# Shaping a minibinder for a DUF6950 family protein

The surface covered by the binder was a patch of strands and loops on a DUF6950 family protein from Acuticoccus kalidii, bearing aromatic rings, histidines and arginines.

Target sequence: MISATMKDRGEKLRAAVAALDGVPVTWGVDDCSAWPASWVAGVTGWEVLWPAYASEDEAHRLIDDAGGLDVLWSEIAGECGLRRRVKGEEPCLGDVGLIRTAFHDAMVGVVFAHGRTACWRHVAGVHRLSVRHQTIVAAWAVPL

Starting binder, a helical protein of 87 residues: SLNELMLEVALEIKDEEEKDYASDAQVALSFYLGMGETEELAEFELKEINKFIDFAKKKDTEEAKEKLKKAEEIKKLFLERVRRNNQ

A model of the two together, with the target as the first chain:
Amino acid sequence: MISATMKDRGEKLRAAVAALDGVPVTWGVDDCSAWPASWVAGVTGWEVLWPAYASEDEAHRLIDDAGGLDVLWSEIAGECGLRRRVKGEEPCLGDVGLIRTAFHDAMVGVVFAHGRTACWRHVAGVHRLSVRHQTIVAAWAVPL
Amino acid sequence: SLNELMLEVALEIKDEEEKDYASDAQVALSFYLGMGETEELAEFELKEINKFIDFAKKKDTEEAKEKLKKAEEIKKLFLERVRRNNQ
Repeated sequence: MISATMKDRGEKLRAAVAALDGVPVTWGVDDCSAWPASWVAGVTGWEVLWPAYASEDEAHRLIDDAGGLDVLWSEIAGECGLRRRVKGEEPCLGDVGLIRTAFHDAMVGVVFAHGRTACWRHVAGVHRLSVRHQTIVAAWAVPL
Repeated sequence: SLNELMLEVALEIKDEEEKDYASDAQVALSFYLGMGETEELAEFELKEINKFIDFAKKKDTEEAKEKLKKAEEIKKLFLERVRRNNQ
């Protein structure tokens, strides 16, 4: 069921994705973790204190120091007040989270979209992904 | 784009077990496509494209035949990209 507020969020997400088409990634600004953080800040008006870094190597070190990308995301989400969705709960449009596949041992950050899809910021744009329950490592509810 | 065609294939599969596999493969392939191009990534991408083709071949419907045609075209374009990048 789509409310007027959820329709507006859908339009904002489509615009945010389109704005990145063909745009090279800037680590610490709009990478696969920073972009979902910026999305949360933009739709909520909250200050999201995402760690500062300027390179892929620095990002990997921060993740390693935290004990994993899921640990780092959990800490930041908890600090800004996002509710972690329970296992089996469907993410809503505009929620953020972490996914992983059986074929790859790496987690990536996403913004969830319609129809069990998610938006992943890659090196030159955003890919739309088909996501199943088992693909989701964690999801956080982003209030309307 | 190649990612969007693979997404269409994954979303159109009706059997839940096959859809789970195709969705997982689409996500994995999308990750490699998004990391840039290297010889190792190209070989991995080809494996994932073949997995999508194999899933489409299991279905004998007009929808599956159309998706298979798209998947084969994706494979052709991908092989041309790999060939060009290796010159």

The starting design could not be placed reliably on the target. All structures and binding effects here came from computation rather than experiment. Each round tested swaps on the parent sequence, the best design up to that point. Residues named with numbers up to 87 belong to the binder, and higher numbers to the target.

## Round 1

Gly34Thr, in helix 2, was paired with Phe44Tyr, in helix 3. Without a settled pose, neither original residue had assignable contacts. The swaps left predicted affinity far higher, and this variant became the parent sequence.

Thr34 packed against the target's His122 and His127, and Tyr44 against Ala102 and Phe103. These contacts may have anchored the helices, though neither swap could be credited alone.

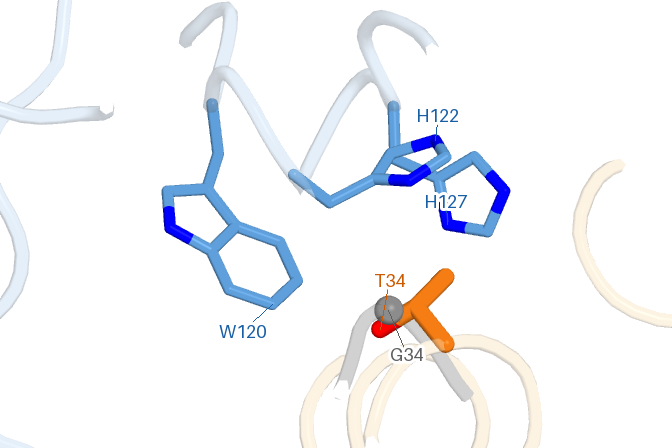
Gly34Thr near target Trp120, His122 and His127, with the old side chain gray, the new one orange and target residues blue. Throughout, dashed lines are the polar contacts of just the one model drawn; the text goes by what most predictions agree on, which may be fewer bonds.

## Round 2

Gln26Glu and Phe31Arg both altered helix 2. Gln26 had hydrogen-bonded to the target backbone at Arg128 and Ser130 and touched Leu129, while Phe31 had nestled among Thr101, Phe103, Val108 and Trp120. The mutant was expected to bind far less avidly than the parent sequence.

No reliable pose remained. Glutamate lacks glutamine's hydrogen-bond donor, and arginine brought charge to a largely nonpolar patch, so either could have been responsible.

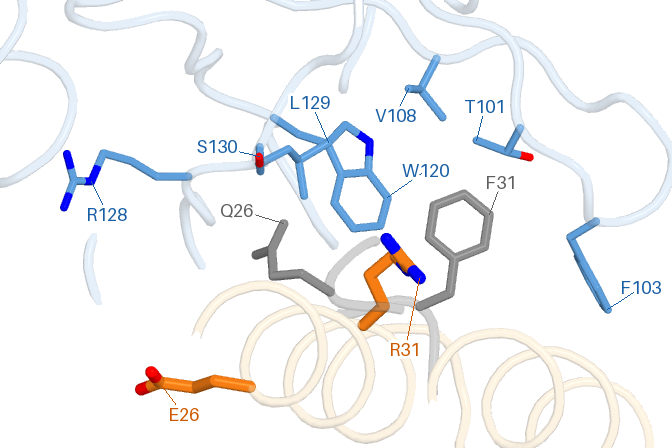
Phe31Arg and Gln26Glu, laid onto the earlier design's pose, near target Phe103, Trp120, Arg128 and Ser130.

## Round 3

Leu7Ile changed a helix 1 residue that lay against the target's Arg128 and Ser130. Glu40Lys changed a helix 3 residue that touched Phe103 and hydrogen-bonded to His104. For predicted binding, the pair was a large step backward.

The model again found no dependable placement. Isoleucine's branching near the backbone may have fitted poorly, or the charge reversal may have been unwelcome beside His104.

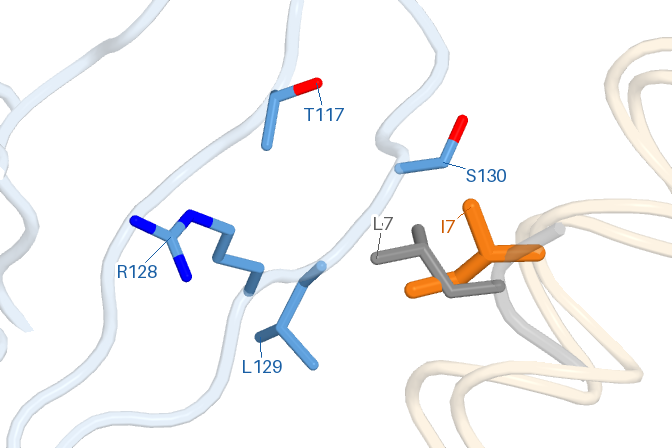
Leu7Ile near target Thr117, Arg128, Leu129 and Ser130.

## Round 4

Leu7Tyr and Glu40Tyr put aromatic rings in place of the leucine on Arg128 and Ser130 and the glutamate on Phe103 and His104. The variant showed poorer predicted binding.

Tyr7 hydrogen-bonded to Thr117 and packed along Arg128 to Ser130, but binder Leu11 lost its contact with Thr117. Tyr40 only grazed Phe103 and made no bond to His104. The new contacts apparently did not repay those displaced.

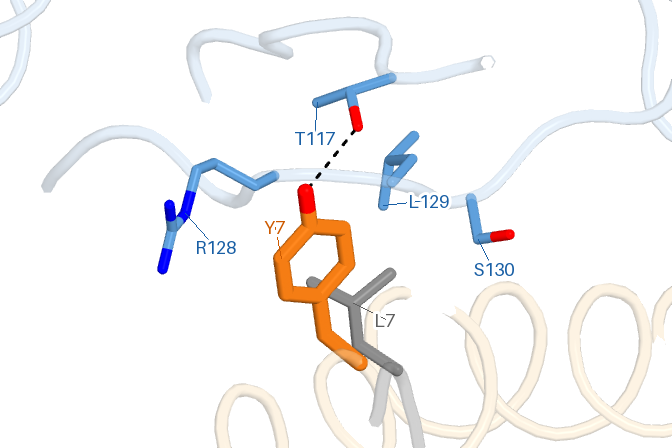
Leu7Tyr beside target Thr117, Arg128, Leu129 and Ser130.

## Round 5

Glu16Tyr replaced helix 2's salt-bridge partner for the target's Arg116, and Phe31Gln replaced the ring among Thr101, Phe103, Val108 and Trp120. In the model, these swaps left affinity lower.

Tyr16 scarcely reached Arg116. Gln31 hydrogen-bonded to Thr101 but abandoned the rest of the patch. Losing either the charge pair or the nonpolar packing could explain the decline.

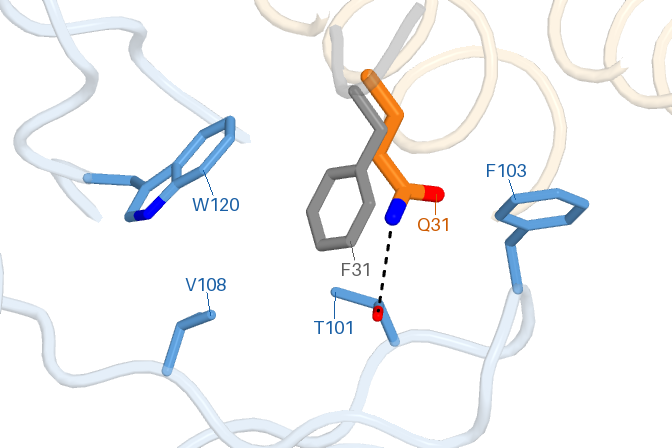
Phe31Gln near target Thr101, Phe103, Val108 and Trp120.

## Round 6

Asn3Gln lengthened a helix 1 residue that touched and hydrogen-bonded to His127, while Phe31Leu shrank the side chain in the Trp120 patch. The mutant was predicted to bind about as well as the parent sequence, which was retained.

Gln3 touched His127 without the hydrogen bond, and Leu31 still packed against Thr101 and Trp120. This suggested that position 31 needed nonpolar bulk more than an aromatic ring.

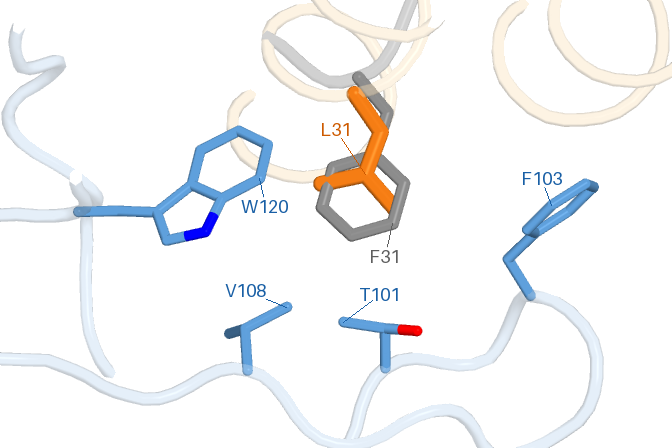
Phe31Leu near target Thr101, Phe103, Val108 and Trp120.

## Round 7

Glu16Gln and Glu40Gln neutralized the glutamates facing Arg116 and His104, respectively. In terms of computed binding, this was a step backward.

Gln40 kept its contacts with Phe103 and His104, whereas Gln16 made little contact with Arg116. The lost salt bridge was the likelier cause, in keeping with round 5, although it was never tested alone.

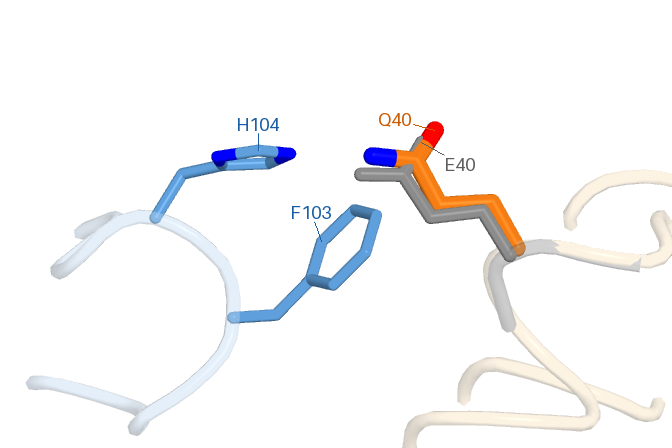
Glu40Gln beside target Phe103 and His104.

## Round 8

Thr34Gly removed the side chain resting on His122 and His127. Glu45Ala trimmed a helix 3 residue that had no lasting contact with the target. The variant showed better predicted binding and became the parent sequence.

The backbone of Gly34 hydrogen-bonded to His122 and to the backbone of Val123, and binder Ser30 now bonded to His127 through its own backbone. Glycine probably let the end of helix 2 approach more closely. Ala45 remained clear of the target, though an indirect contribution was possible.

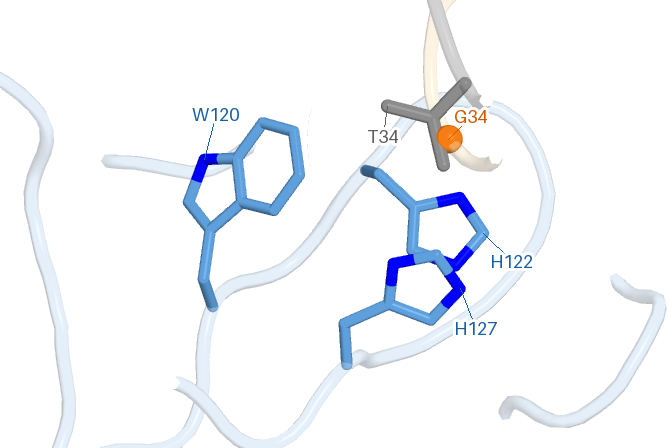
Thr34Gly near target Trp120, His122 and His127.

## Round 9

Gly34Val added a side chain where the backbone bonded to His122 and Val123, and Tyr44Asn removed the ring lying on Ala102 and Phe103. Together they left predicted affinity far lower.

Val34 packed against Trp120, His122 and His127, but the backbone bonds from positions 34 and 30 disappeared. Asn44 touched only Phe103. Valine likely held the helix away while asparagine covered less of the target loop.

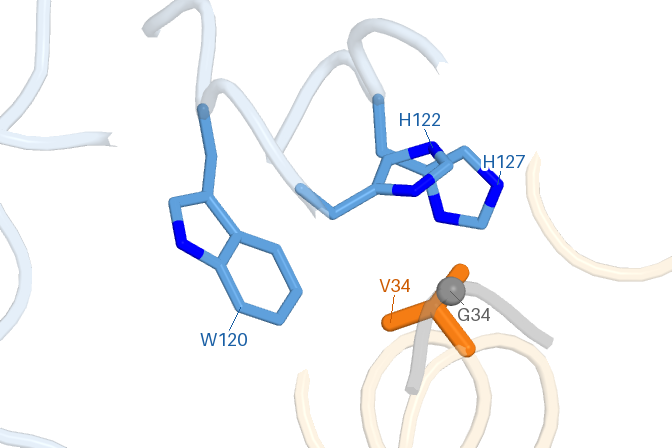
Gly34Val near target Trp120, His122 and His127.

## Round 10

Leu33Ala shortened a helix 2 residue that just brushed His127, and Glu40Ser shortened the one on Phe103 and His104. The mutant was expected to bind much as the parent sequence did, and was not carried forward.

Ala33 remained marginal, while Ser40 touched Phe103 without bonding to His104. That hydrogen bond therefore seemed dispensable, making its loss a weak explanation for the declines in earlier rounds.

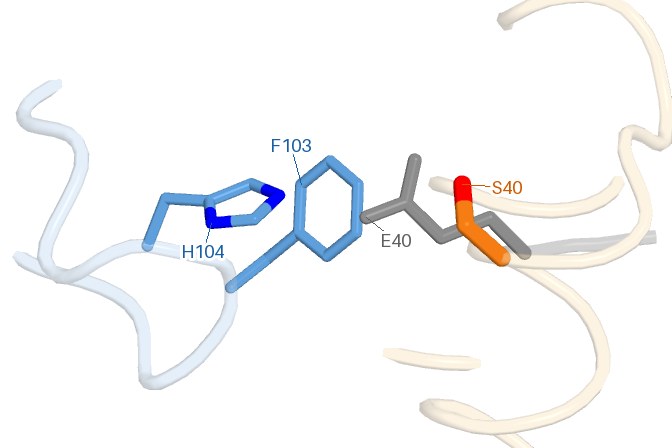
Glu40Ser beside target Phe103 and His104.

## Round 11

Leu7Asp replaced the leucine on Arg128 and Ser130, and Gln26His replaced the glutamine bonded to their backbone. For modelled binding, the pair was a major setback.

Asp7 formed a salt bridge with Arg128, and His26 preserved the backbone bonds. However, leucine's packing was gone, as were the hydrogen bonds from binder Ser23 to Ser130, Ser30 to His127 and Gly34 to His122. The new charge pair apparently could not offset this wider disturbance.

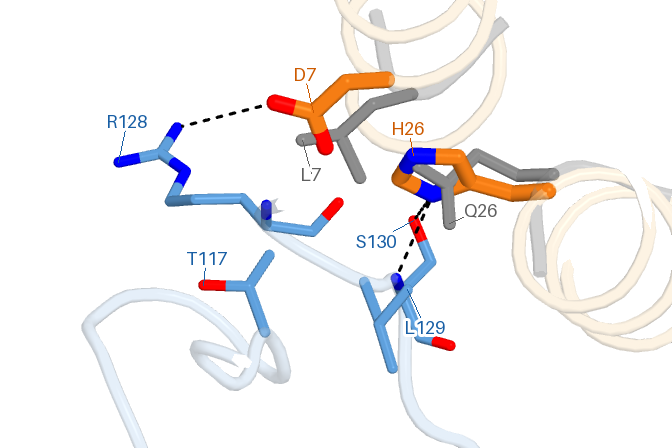
Gln26His and Leu7Asp near target Thr117, Arg128, Leu129 and Ser130.

## Round 12

Lys19Arg altered a helix 2 residue at the fringe of Arg116, and Phe31Met replaced the ring on Thr101, Val108 and Trp120. The variant showed essentially unchanged predicted binding, so the parent sequence stayed.

Arg19 packed against Arg116, bringing like charges together. Met31 contacted Thr101, Phe103 and Trp120, again suggesting that other sizeable nonpolar side chains could serve here.

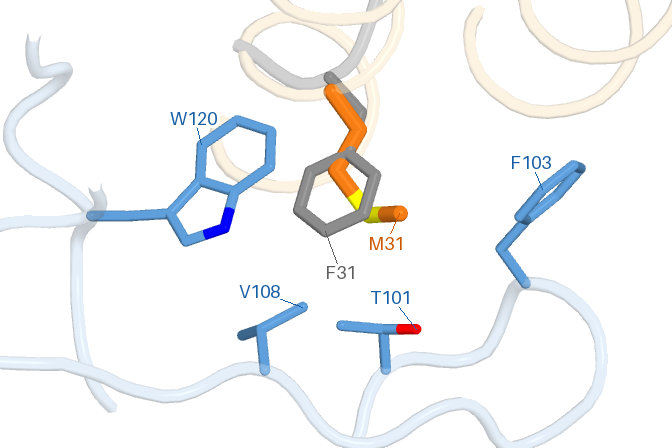
Phe31Met near target Thr101, Phe103, Val108 and Trp120.

## Round 13

Gly34Val, at the glycine bonded to His122 and Val123, came with Met35Asn, at a loop residue packed against Trp120 and Val123. The swaps left computed affinity lower.

Val34 again traded backbone bonds for side-chain packing, and Asn35 hardly met Trp120. Both probably loosened the fit. The steeper fall in round 9, where valine was paired with Tyr44Asn, hinted that Tyr44 mattered more than Met35.

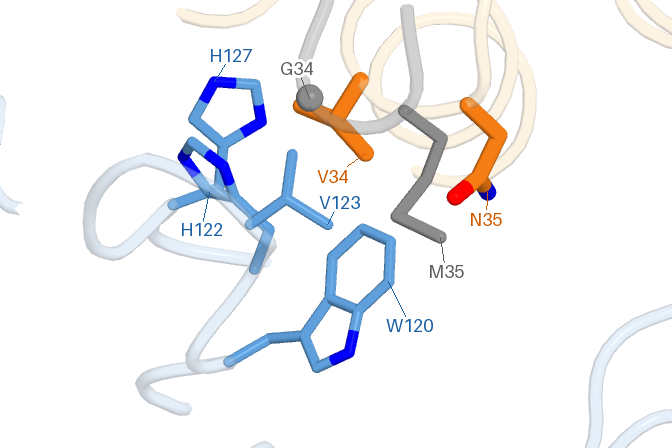
Gly34Val and Met35Asn near target Trp120, His122, Val123 and His127.

## Round 14

Leu11Glu changed the helix 1 residue on Thr117, and Ser30Asp changed the serine that touched His127 and bonded to it through the backbone. The mutant was predicted to bind far less avidly.

Glu11 left Thr117 for a salt bridge with Arg128. Asp30 hydrogen-bonded to His127 but also pressed against Trp120 and Leu129. Burying a carboxylate beside those nonpolar groups was probably costly, as giving up leucine's packing may have been.

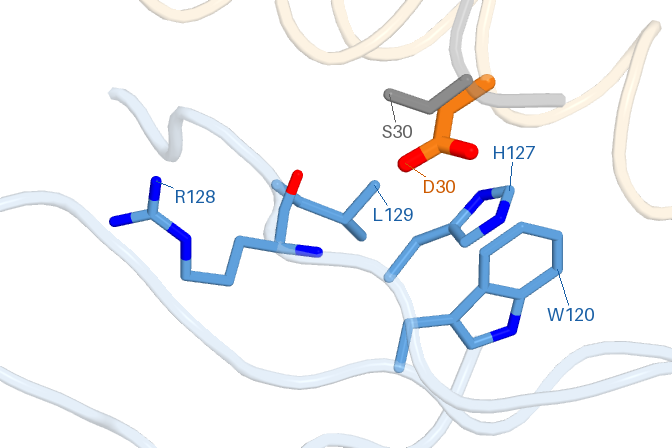
Ser30Asp among target Trp120, His127, Arg128 and Leu129.

## Round 15

Asp20Gln neutralized a helix 2 residue against Arg132, and Glu40Arg reversed the charge beside Phe103 and His104. In terms of predicted binding, this was a step down.

Gln20 still touched Arg132, and Arg40 bonded to His104 but left Phe103. A more positive binder may have suited this arginine-rich surface less well.

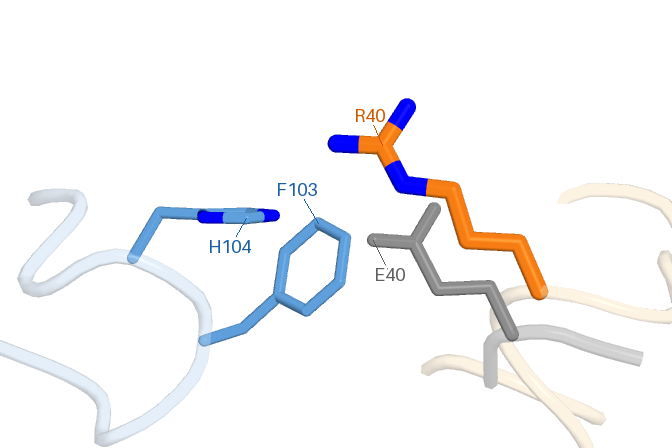
Glu40Arg beside target Phe103 and His104.

## Round 16

Leu7Ser shrank the residue on Arg128 and Ser130, while Phe31Tyr added a hydroxyl to the ring on Thr101, Val108 and Trp120. The variant showed much poorer predicted binding.

Ser7 barely reached Arg128. Tyr31 shifted from Thr101 to Phe103, and Gly34 lost its bond to His122. Lost packing at position 7, an awkward hydroxyl at 31, or both could have been responsible.

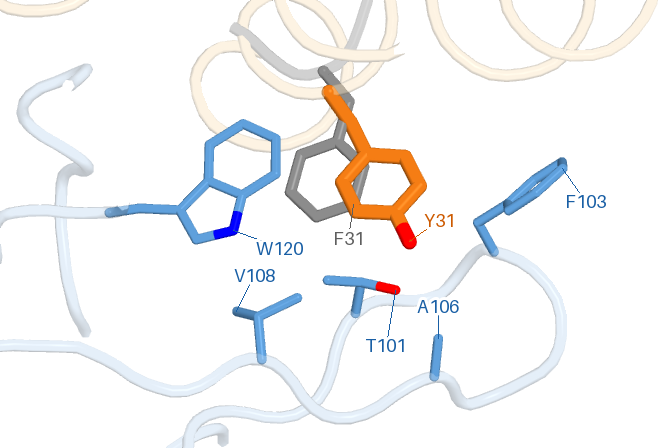
Phe31Tyr near target Thr101, Phe103, Val108 and Trp120.

## Round 17

Val27Gln enlarged a helix 2 residue that lightly touched Thr101, Leu129 and Ser130, and Glu40Leu replaced the glutamate on Phe103 and His104. The pair left modelled affinity lower.

Gln27 hydrogen-bonded to the backbone of Ser130, and Leu40 kept contact with Phe103. Binder Gln26 lost its packing on Ser130 and Phe31 lost Val108, so glutamine may have crowded its neighbors, but the contacts gave no firm explanation.

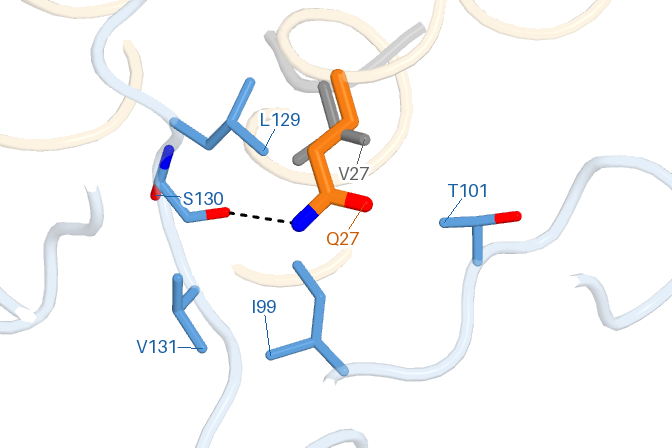
Val27Gln near target Thr101, Leu129, Ser130 and Val131.

## What the predictions favored

The best design came from round 8. It differed from the start only by Phe44Tyr and Glu45Ala, yet had a confidently modelled interface and far better predicted binding.

Final binder: SLNELMLEVALEIKDEEEKDYASDAQVALSFYLGMGETEELAEYALKEINKFIDFAKKKDTEEAKEKLKKAEEIKKLFLERVRRNNQ

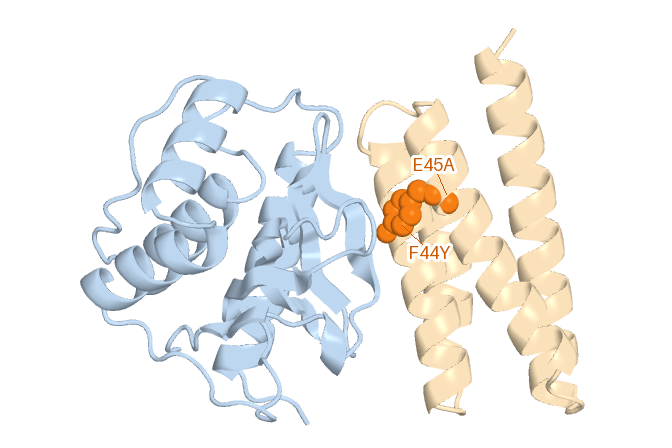
The final complex, with the target pale blue, the binder pale orange and side chains that differ from the start as orange spheres.

Because swaps came in pairs, the preferences at single positions remained inferences. Along helix 2, the predictions favored Gln26 bonding to the target backbone at Arg128 and Ser130, a small serine at 30, and glycine at 34 for close approach to His122 and Val123. Position 31 suited a nonpolar side chain against Trp120, whether phenylalanine, leucine or methionine, with Met35 packing nearby.

On the flanks, the models favored Leu7 against Arg128 and Ser130, Leu11 against Thr117, and Tyr44 over Ala102 and Phe103. Acidic residues complemented the target's arginines, with Glu4 facing Arg128, Glu16 facing Arg116, and Asp20 and Asp24 facing Arg132. Position 40 accepted glutamate or serine.

The predictions argued against branched side chains at 34, polar ones at 31, a carboxylate at 30, positive charge at 40, and trading the helix 1 leucines for salt bridges.